Client: The target is a bacterial EthD family reductase: MVRITVLYPAGEGKKFDHDYYVRKHMALVRQRLGKYGLVRTEVDKGVAGGAPGAPAPYVTAGHLYFNALADFQKGMGEHGKEIMADVPNYTNIQPQIQISEIIG

The starting design is a 63-residue minibinder: SVKEYKKIIASSKDGPIMRQFKPFLIAMLRFYEENNEDSEDGEEILESIVNMYVSFKELDENQ

Backbone model:
């Protein structure tokens, strides 16, 4: 099983609409990618950093779970344009993406 | 070929969207080359990666 993690870094002048992301964007993702083996999605709201008093380095993280990376690749190949075109509707943050294999 | 696609993607002029996702596309091509090139679905997977590249270029052009 693989997890695609989409991280939205905190910063001055950065905006993120959590309600839209949860209710609209991730619903679009499930609606379009569900037939490509998407297992589940999760959305995290940043609370704090790891050091005492540190702010969260990321305001939001979205997680997509797929049985295989190839399934994600096929779904994004078909629907990636529509999914990515929705990003300006909830944020001006350039996301960082990590692909992880779940080993535990 | 995967080598040709890696070169095309690496040398392309980037708007904001392609700049952020170019390393990701190259990583996906490397994963494909190592794991899926000889698979039954290999041609479809490569086409999907290429479609992502085209889509991200189009989004930059429409910004």
């Amino acid at each position: 099983m693989v997890r695609i993690t989409v991280l939205y870094p905190a910063g001055e002048g950065k905006k993120f609409d959590h309600d839209y992301y949860v209710r609209k964007h991730m619903a679009l993702v499930r609606q379009r990618l569900g037939k490509y083996g998407l297992v589940r999605t999760e959305v995290d709201k940043g609370v704090a950093g790891g050091a005492p008093g540190a702010p969260a380095p990321y305001v939001t993280a979205g997680h997509l779970y797929f049985n295989a990376l190839a399934d994600f690749q096929k779904g994004m190949g078909e629907h990636g344009k529509e999914i990515m075109a929705d990003v300006p509707n909830y944020t001006n943050i350039q996301p960082q993406i990590q692909i992880s294999e779940i080993i535990g | 070929s995967v080598k040709e696609y890696k070169k095309i993607i690496a040398s392309s002029k980037d708007g904001p969207i392609m700049r952020q996702f170019k390393p990701f596309l190259i990583a996906m091509l490397r994963f494909y080359e190592e794991n899926n090139e000889d698979s039954e679905d290999g041609e479809e997977i490569l086409e999907s990666i290429v479609n992502m590249y085209v889509s991200f270029k189009e989004l930059d052009e429409n910004q």

Where is the site?

Consultant: It spans a helical stretch of the target from L69 to A85, loop residues Q94 and P95, and strand residues I97 and I99. All structures and binding effects here are predictions and may be mistaken. Each design is compared with the baseline, the best design so far.

Client: What do the binder edits Q20I in helix 2, D41N in a loop, and S48T and S55Y in helix 3 do?

Consultant: The start has no reliable placement on the target, so the old residues have no known partners. This design is predicted to bind worse. It also lacks a clear pose, leaving no contacts to explain why.

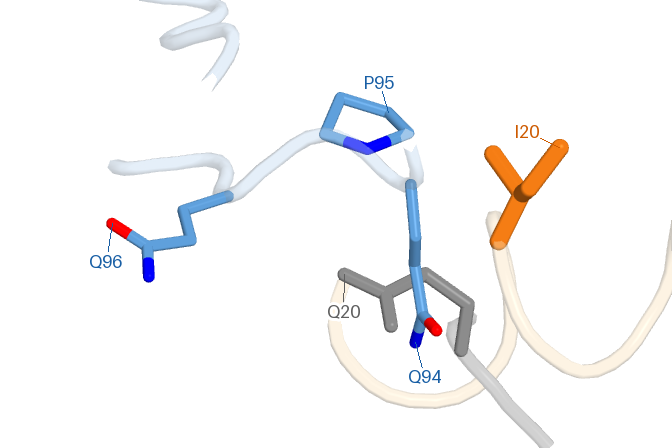
Q20I near target Q94, P95 and Q96, with the old side chain gray, the new one orange and the target's residues blue. The close-ups each come from a single predicted structure, whose polar contacts are dashed; a bond that most other predictions lack is treated as absent in the text.

Client: What about N36Q in helix 2 with S48A?

Consultant: Again the old contacts are unknown. The design is expected to be a much stronger binder and becomes the baseline. A defined pose appears, with Q36 hydrogen-bonding to target Q73 and A48 grazing target Q73, K74 and G77. Glutamine's extra carbon may provide the reach for that bond, though either edit could contribute.

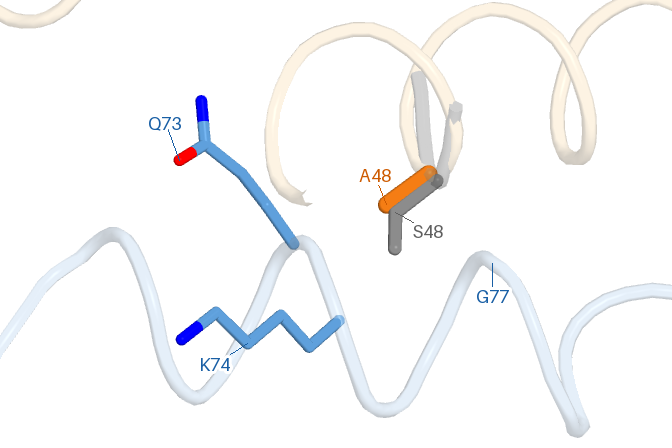
S48A beside target Q73, K74 and G77.

Client: And Q20V, Q36N, S55A and E58D?

Consultant: Besides the Q36 bond, Q20 rests on target Q94, while in helix 3, S55 lies against target K81 and E58 forms a salt bridge with it. The calculation strongly disfavors this design, and the pose becomes uncertain. The shorter N36 and D58 may fall short of their partners.

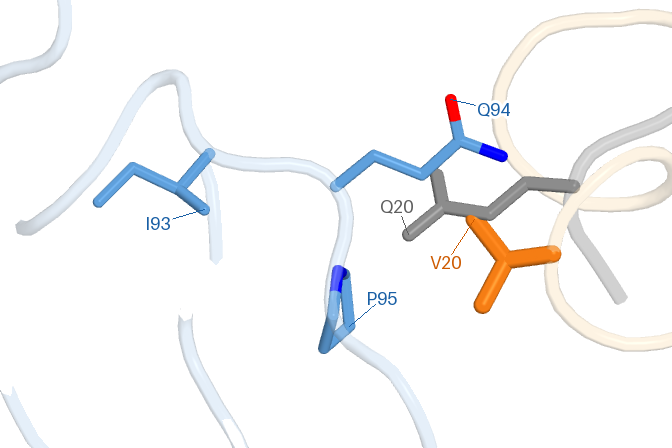
Q20V near target I93, Q94 and P95.

Client: How do F24Q in helix 2 and L59F in helix 3 fare?

Consultant: F24 sits against target F72, I97 and I99, and L59 against target K81, M84 and A85. The design is predicted to bind much more weakly. Q24 only brushes I97 and F59 loses M84, although A48 now presses on target K74. A polar amide probably covers that hydrophobic patch poorly, and the rigid ring may fit less well than leucine.

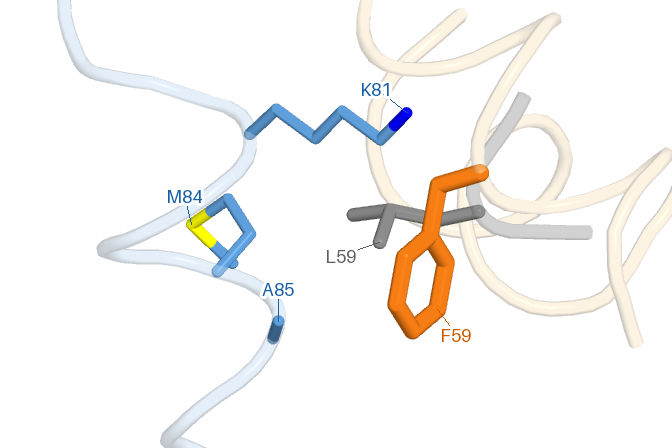
L59F beside target K81, M84 and A85.

Client: Suppose the edits are M28I and L59Q?

Consultant: M28, in helix 2, leans on target Q73, and L59 covers target K81, M84 and A85. The predicted effect is strongly negative, with no dependable pose. Isoleucine may lack methionine's flexible reach, and glutamine brings a polar group to a largely nonpolar spot.

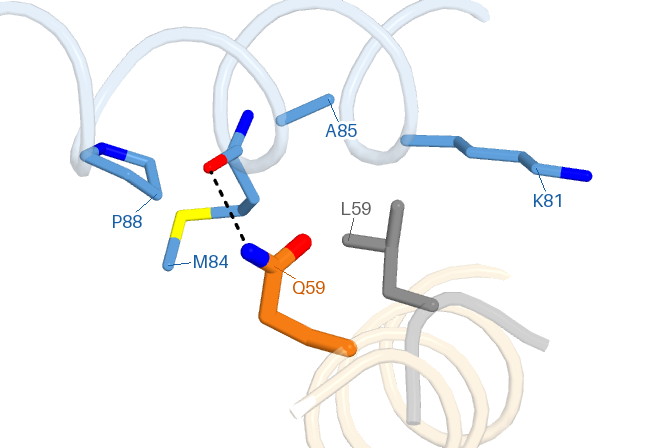
L59Q near target K81, M84, A85 and P88.

Client: What happens with Q36E, I45L, A48S and E58L?

Consultant: Q36 bonds to target Q73, helix 3's I45 touches target A70, A48 skims the surface, and E58 pairs with target K81. This is expected to be a far weaker binder, and its placement is unclear. Leucine cannot form a salt bridge and glutamate cannot donate a hydrogen bond, so either loss might matter.

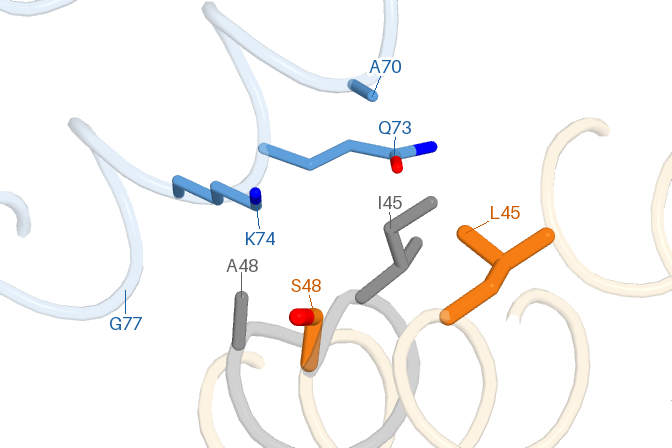
I45L and A48S near target A70, Q73, K74 and G77.

Client: And Q36S with I45K?

Consultant: These replace the partners of target Q73 and A70. The design is predicted to bind much worse and finds no settled pose. Serine may be too short for the hydrogen bond, and lysine adds a positive charge near target K74.

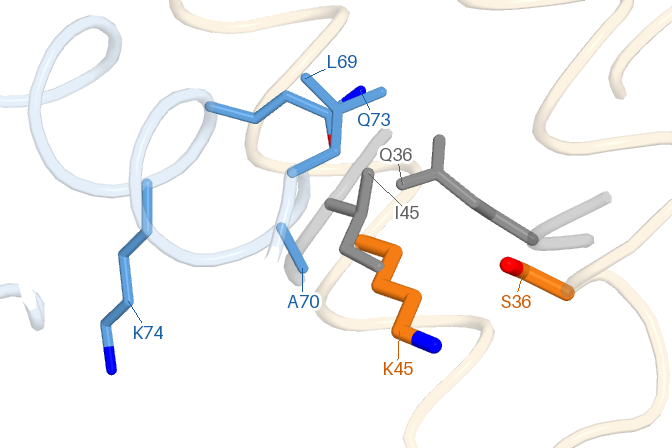
I45K and Q36S near target L69, A70, Q73 and K74.

Client: What about A48S with I49M, its neighbor in helix 3?

Consultant: A48 lightly touches target Q73, K74 and G77, and I49 just reaches Q73. Predicted binding is about unchanged, so the baseline stays. The new residues keep those light contacts, and I45 gains one with Q73. Serine is tolerated here, which suggests that N36Q mattered more than S48A earlier.

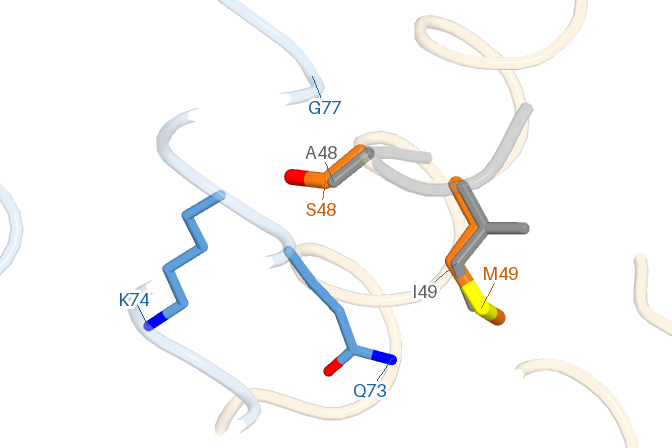
A48S and I49M beside target Q73, K74 and G77.

Client: How does F24Y with A48R do?

Consultant: F24 covers target F72, I97 and I99, while A48 faces the target helix. The calculation heavily disfavors the pair, and no clear pose remains. Tyrosine may bury a hydroxyl among hydrophobic groups, or arginine may be too large for the gap.

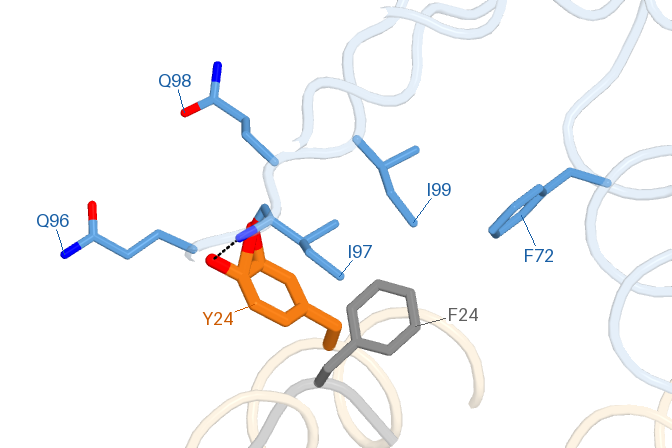
F24Y near target F72, I97 and I99.

Client: And F31L, E44R, A48R and F56H?

Consultant: F31 in helix 2 contacts target L69. In helix 3, E44 forms a salt bridge with target K74, A48 lies close by, and F56 meets target M84. The predicted effect is sharply negative, and the pose is unresolved. The arginines could repel K74, while leucine and histidine offer less hydrophobic surface than phenylalanine.

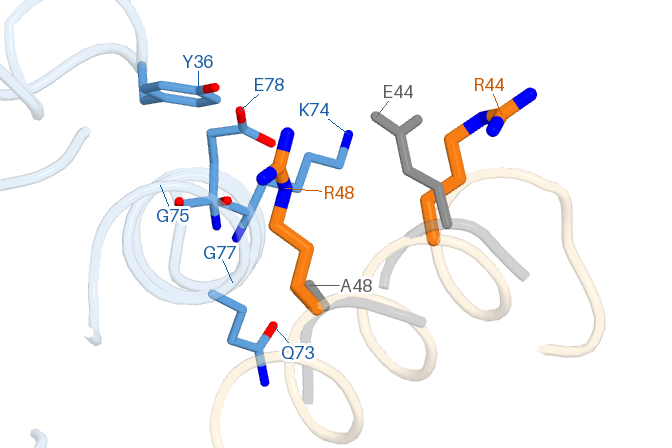
A48R and E44R, laid onto the earlier design's pose, near target Q73, K74, G77 and E78.

Client: What comes of V2A, M18I, E37K and A48G?

Consultant: V2 in helix 1, M18 in helix 2 and E37 in a loop make no lasting target contact, and A48 makes only glancing ones. The design is predicted to bind more tightly and is the new baseline. G48 still grazes the same residues, the other edited positions stay clear, and I45 and I49 now pack against target Q73. Losing the methyl group may let the helices draw closer, but the other edits could act indirectly.

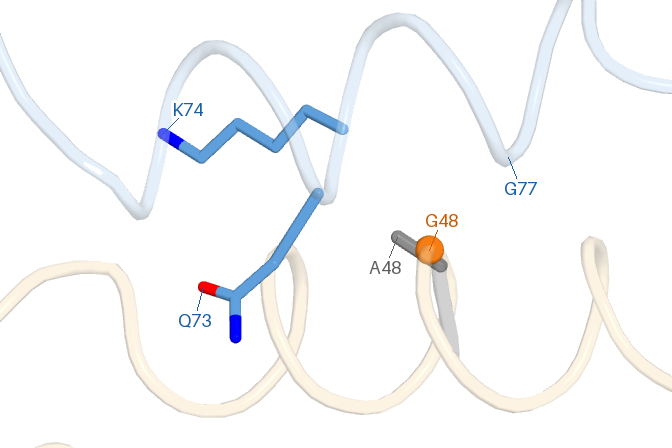
A48G beside target Q73, K74 and G77.

Client: What about I45Y and L59R?

Consultant: I45 lies on target A70 and Q73, and L59 on target K81, M84 and A85. Expect a much weaker binder, with no convincing pose. Tyrosine may crowd its site, and arginine puts a like charge beside K81.

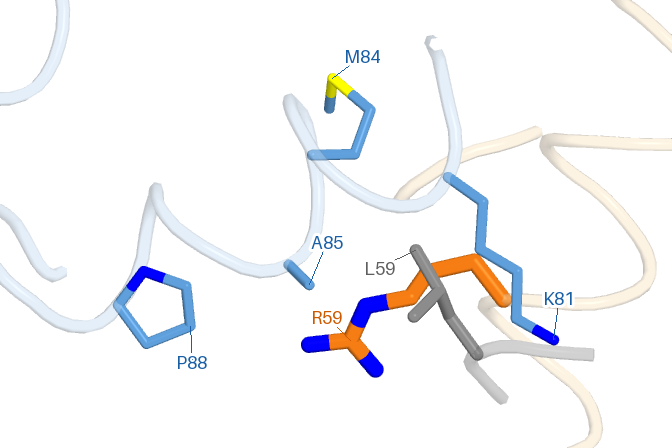
L59R near target K81, M84, A85 and P88.

Client: And Q36R with E44Q?

Consultant: Q36 holds the hydrogen bond to target Q73, and E44 the salt bridge to target K74. The design is predicted to bind far more weakly and cannot be placed reliably. Both edits make the binder more positive near K74, which probably costs attraction.

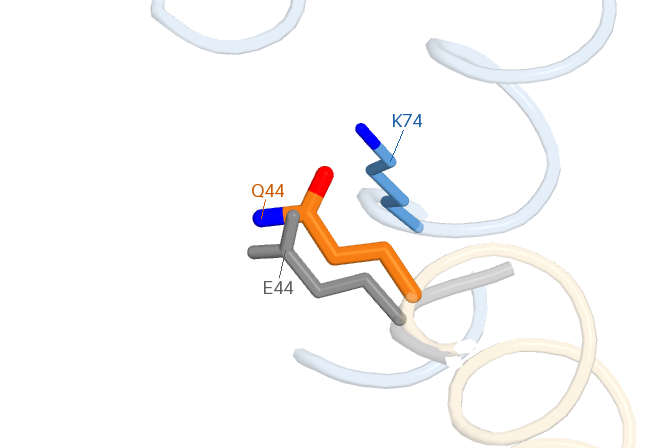
E44Q, laid onto the earlier design's pose, beside target K74.

Client: How do F21N and G48L turn out?

Consultant: F21, in helix 2, spans target M84 and I97, and G48 skims target Q73, K74 and G77. This design is strongly disfavored by the calculation, with its pose in doubt. Asparagine gives up a hydrophobic ring, and leucine may wedge the helices apart.

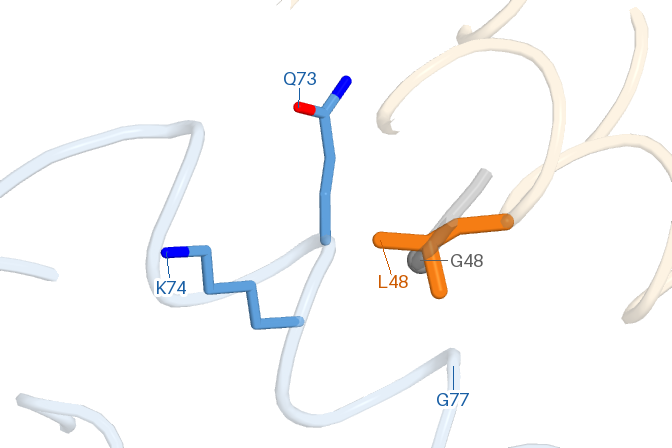
G48L near target Q73, K74 and G77.

Client: What about S55G and N62E, both in helix 3?

Consultant: S55 rests against target K81, which N62 hardly reaches. The predicted effect is positive, and both edits enter the baseline. E62 forms a salt bridge with K81, while G55 only brushes it. E58 now packs against K81 too, and F56 gains target G80. The added charge pair is a plausible cause, perhaps helped by the room glycine leaves.

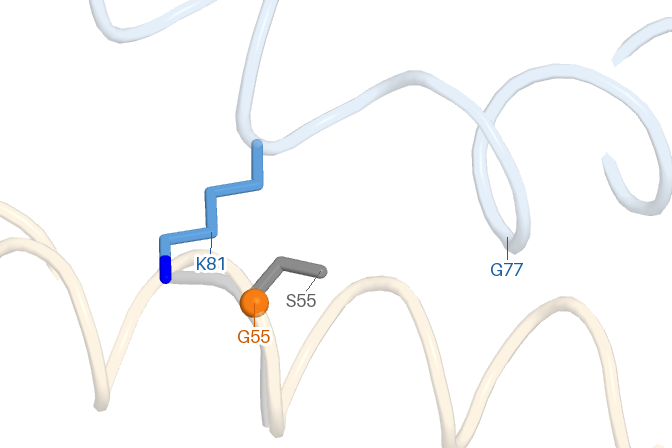
S55G beside target G77 and K81.

Client: And G48V with L59I?

Consultant: G48 faces target Q73, K74 and G77, and L59 now sits on target M84 and A85. The design is predicted to bind much worse and has no trustworthy pose. Both new side chains branch next to the backbone, which may be awkward where helices meet closely.

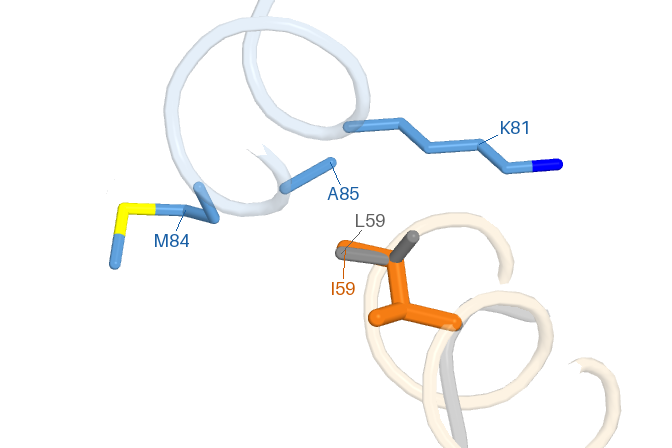
L59I near target K81, M84 and A85.

Client: What do K13P and F31Y do?

Consultant: K13 is in a loop with no stable target contact, and F31 lies on target L69. The predicted effect is roughly neutral, so neither is kept. P13 stays off the target and Y31 retains L69, suggesting there is room for the hydroxyl.

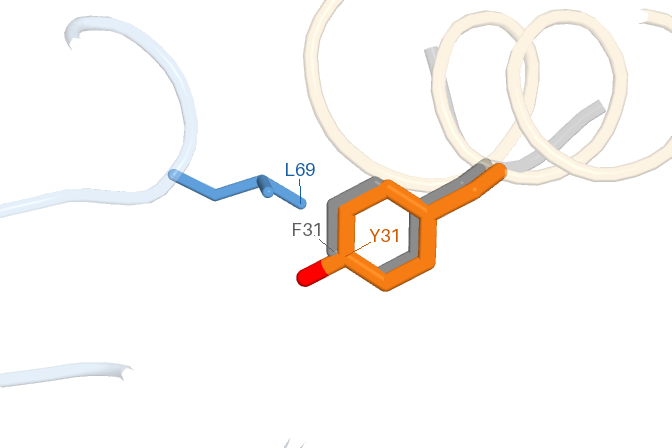
F31Y beside target L69.

Client: How about D41R and I49H?

Consultant: The loop residue D41 forms a salt bridge with target K74, and I49 packs against target Q73. This is expected to be a far weaker binder. Yet R41 touches target A70 and pairs with target D71, while H49 keeps Q73 and hydrogen-bonds to it. The new bonds apparently do not make up for what is lost, perhaps the pairing with K74.

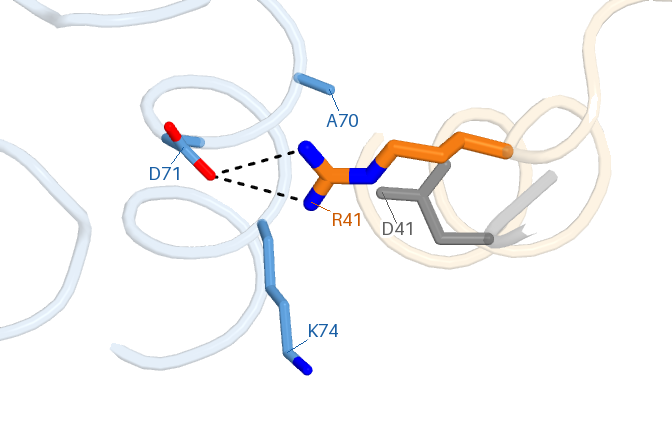
D41R near target A70, D71 and K74.

Client: And F56P with E58P?

Consultant: F56 covers target G80 and M84, and E58 pairs with target K81. The calculation disfavors this design by a wide margin, and no firm pose emerges. The prolines remove a ring and a charge, and probably disrupt helix 3 as well.

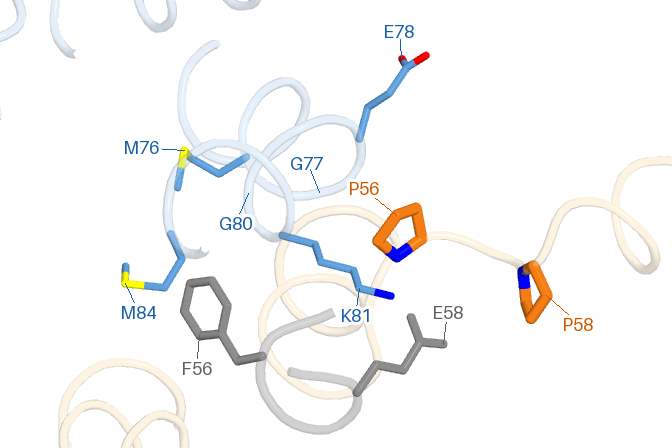
F56P and E58P, laid onto the earlier design's pose, near target G80, K81 and M84.

Client: Which design is best overall?

Consultant: The one carrying V2A, M18I, N36Q, E37K, S48G, S55G and N62E. It has a confidently modelled interface and is predicted to bind far better than the start. Its sequence is: SAKEYKKIIASSKDGPIIRQFKPFLIAMLRFYEENQKDSEDGEEILEGIVNMYVGFKELDEEQ

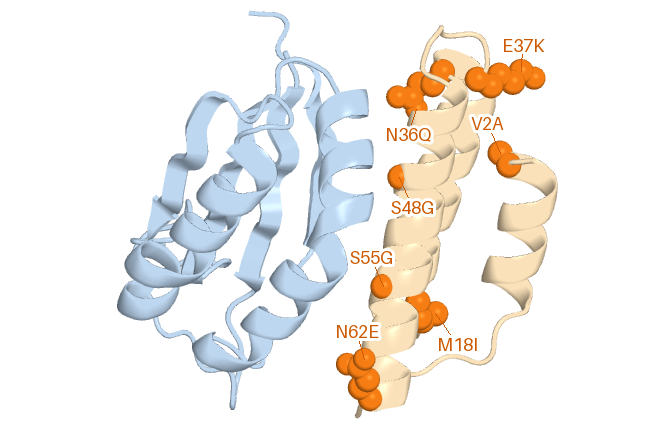
The final complex, with the target pale blue, the binder pale orange and side chains that differ from the start as orange spheres.

Client: So what does this target want from a binder?

Consultant: The edits always come in groups, so preferences at single positions are inferences. The predictions favor hydrophobic cover from binder helices 2 and 3: F21 and F24 over target F72, M84, I97 and I99, an aromatic ring at 31 on target L69, and M52, F56 and L59 along target M76, G80, M84 and A85. Around target A70 and Q73, they favor packing by M28, I45 and I49, with a hydrogen bond from Q36.

They also favor acids facing the target's lysines, D41 and E44 at K74 and E58 and E62 at K81, and very small residues at binder positions 48 and 55, where the best design has glycine. They argue against bulk at 48, replacing Q36 or L59, polar groups at 21 and 24, positive charges facing those lysines, and proline within helix 3.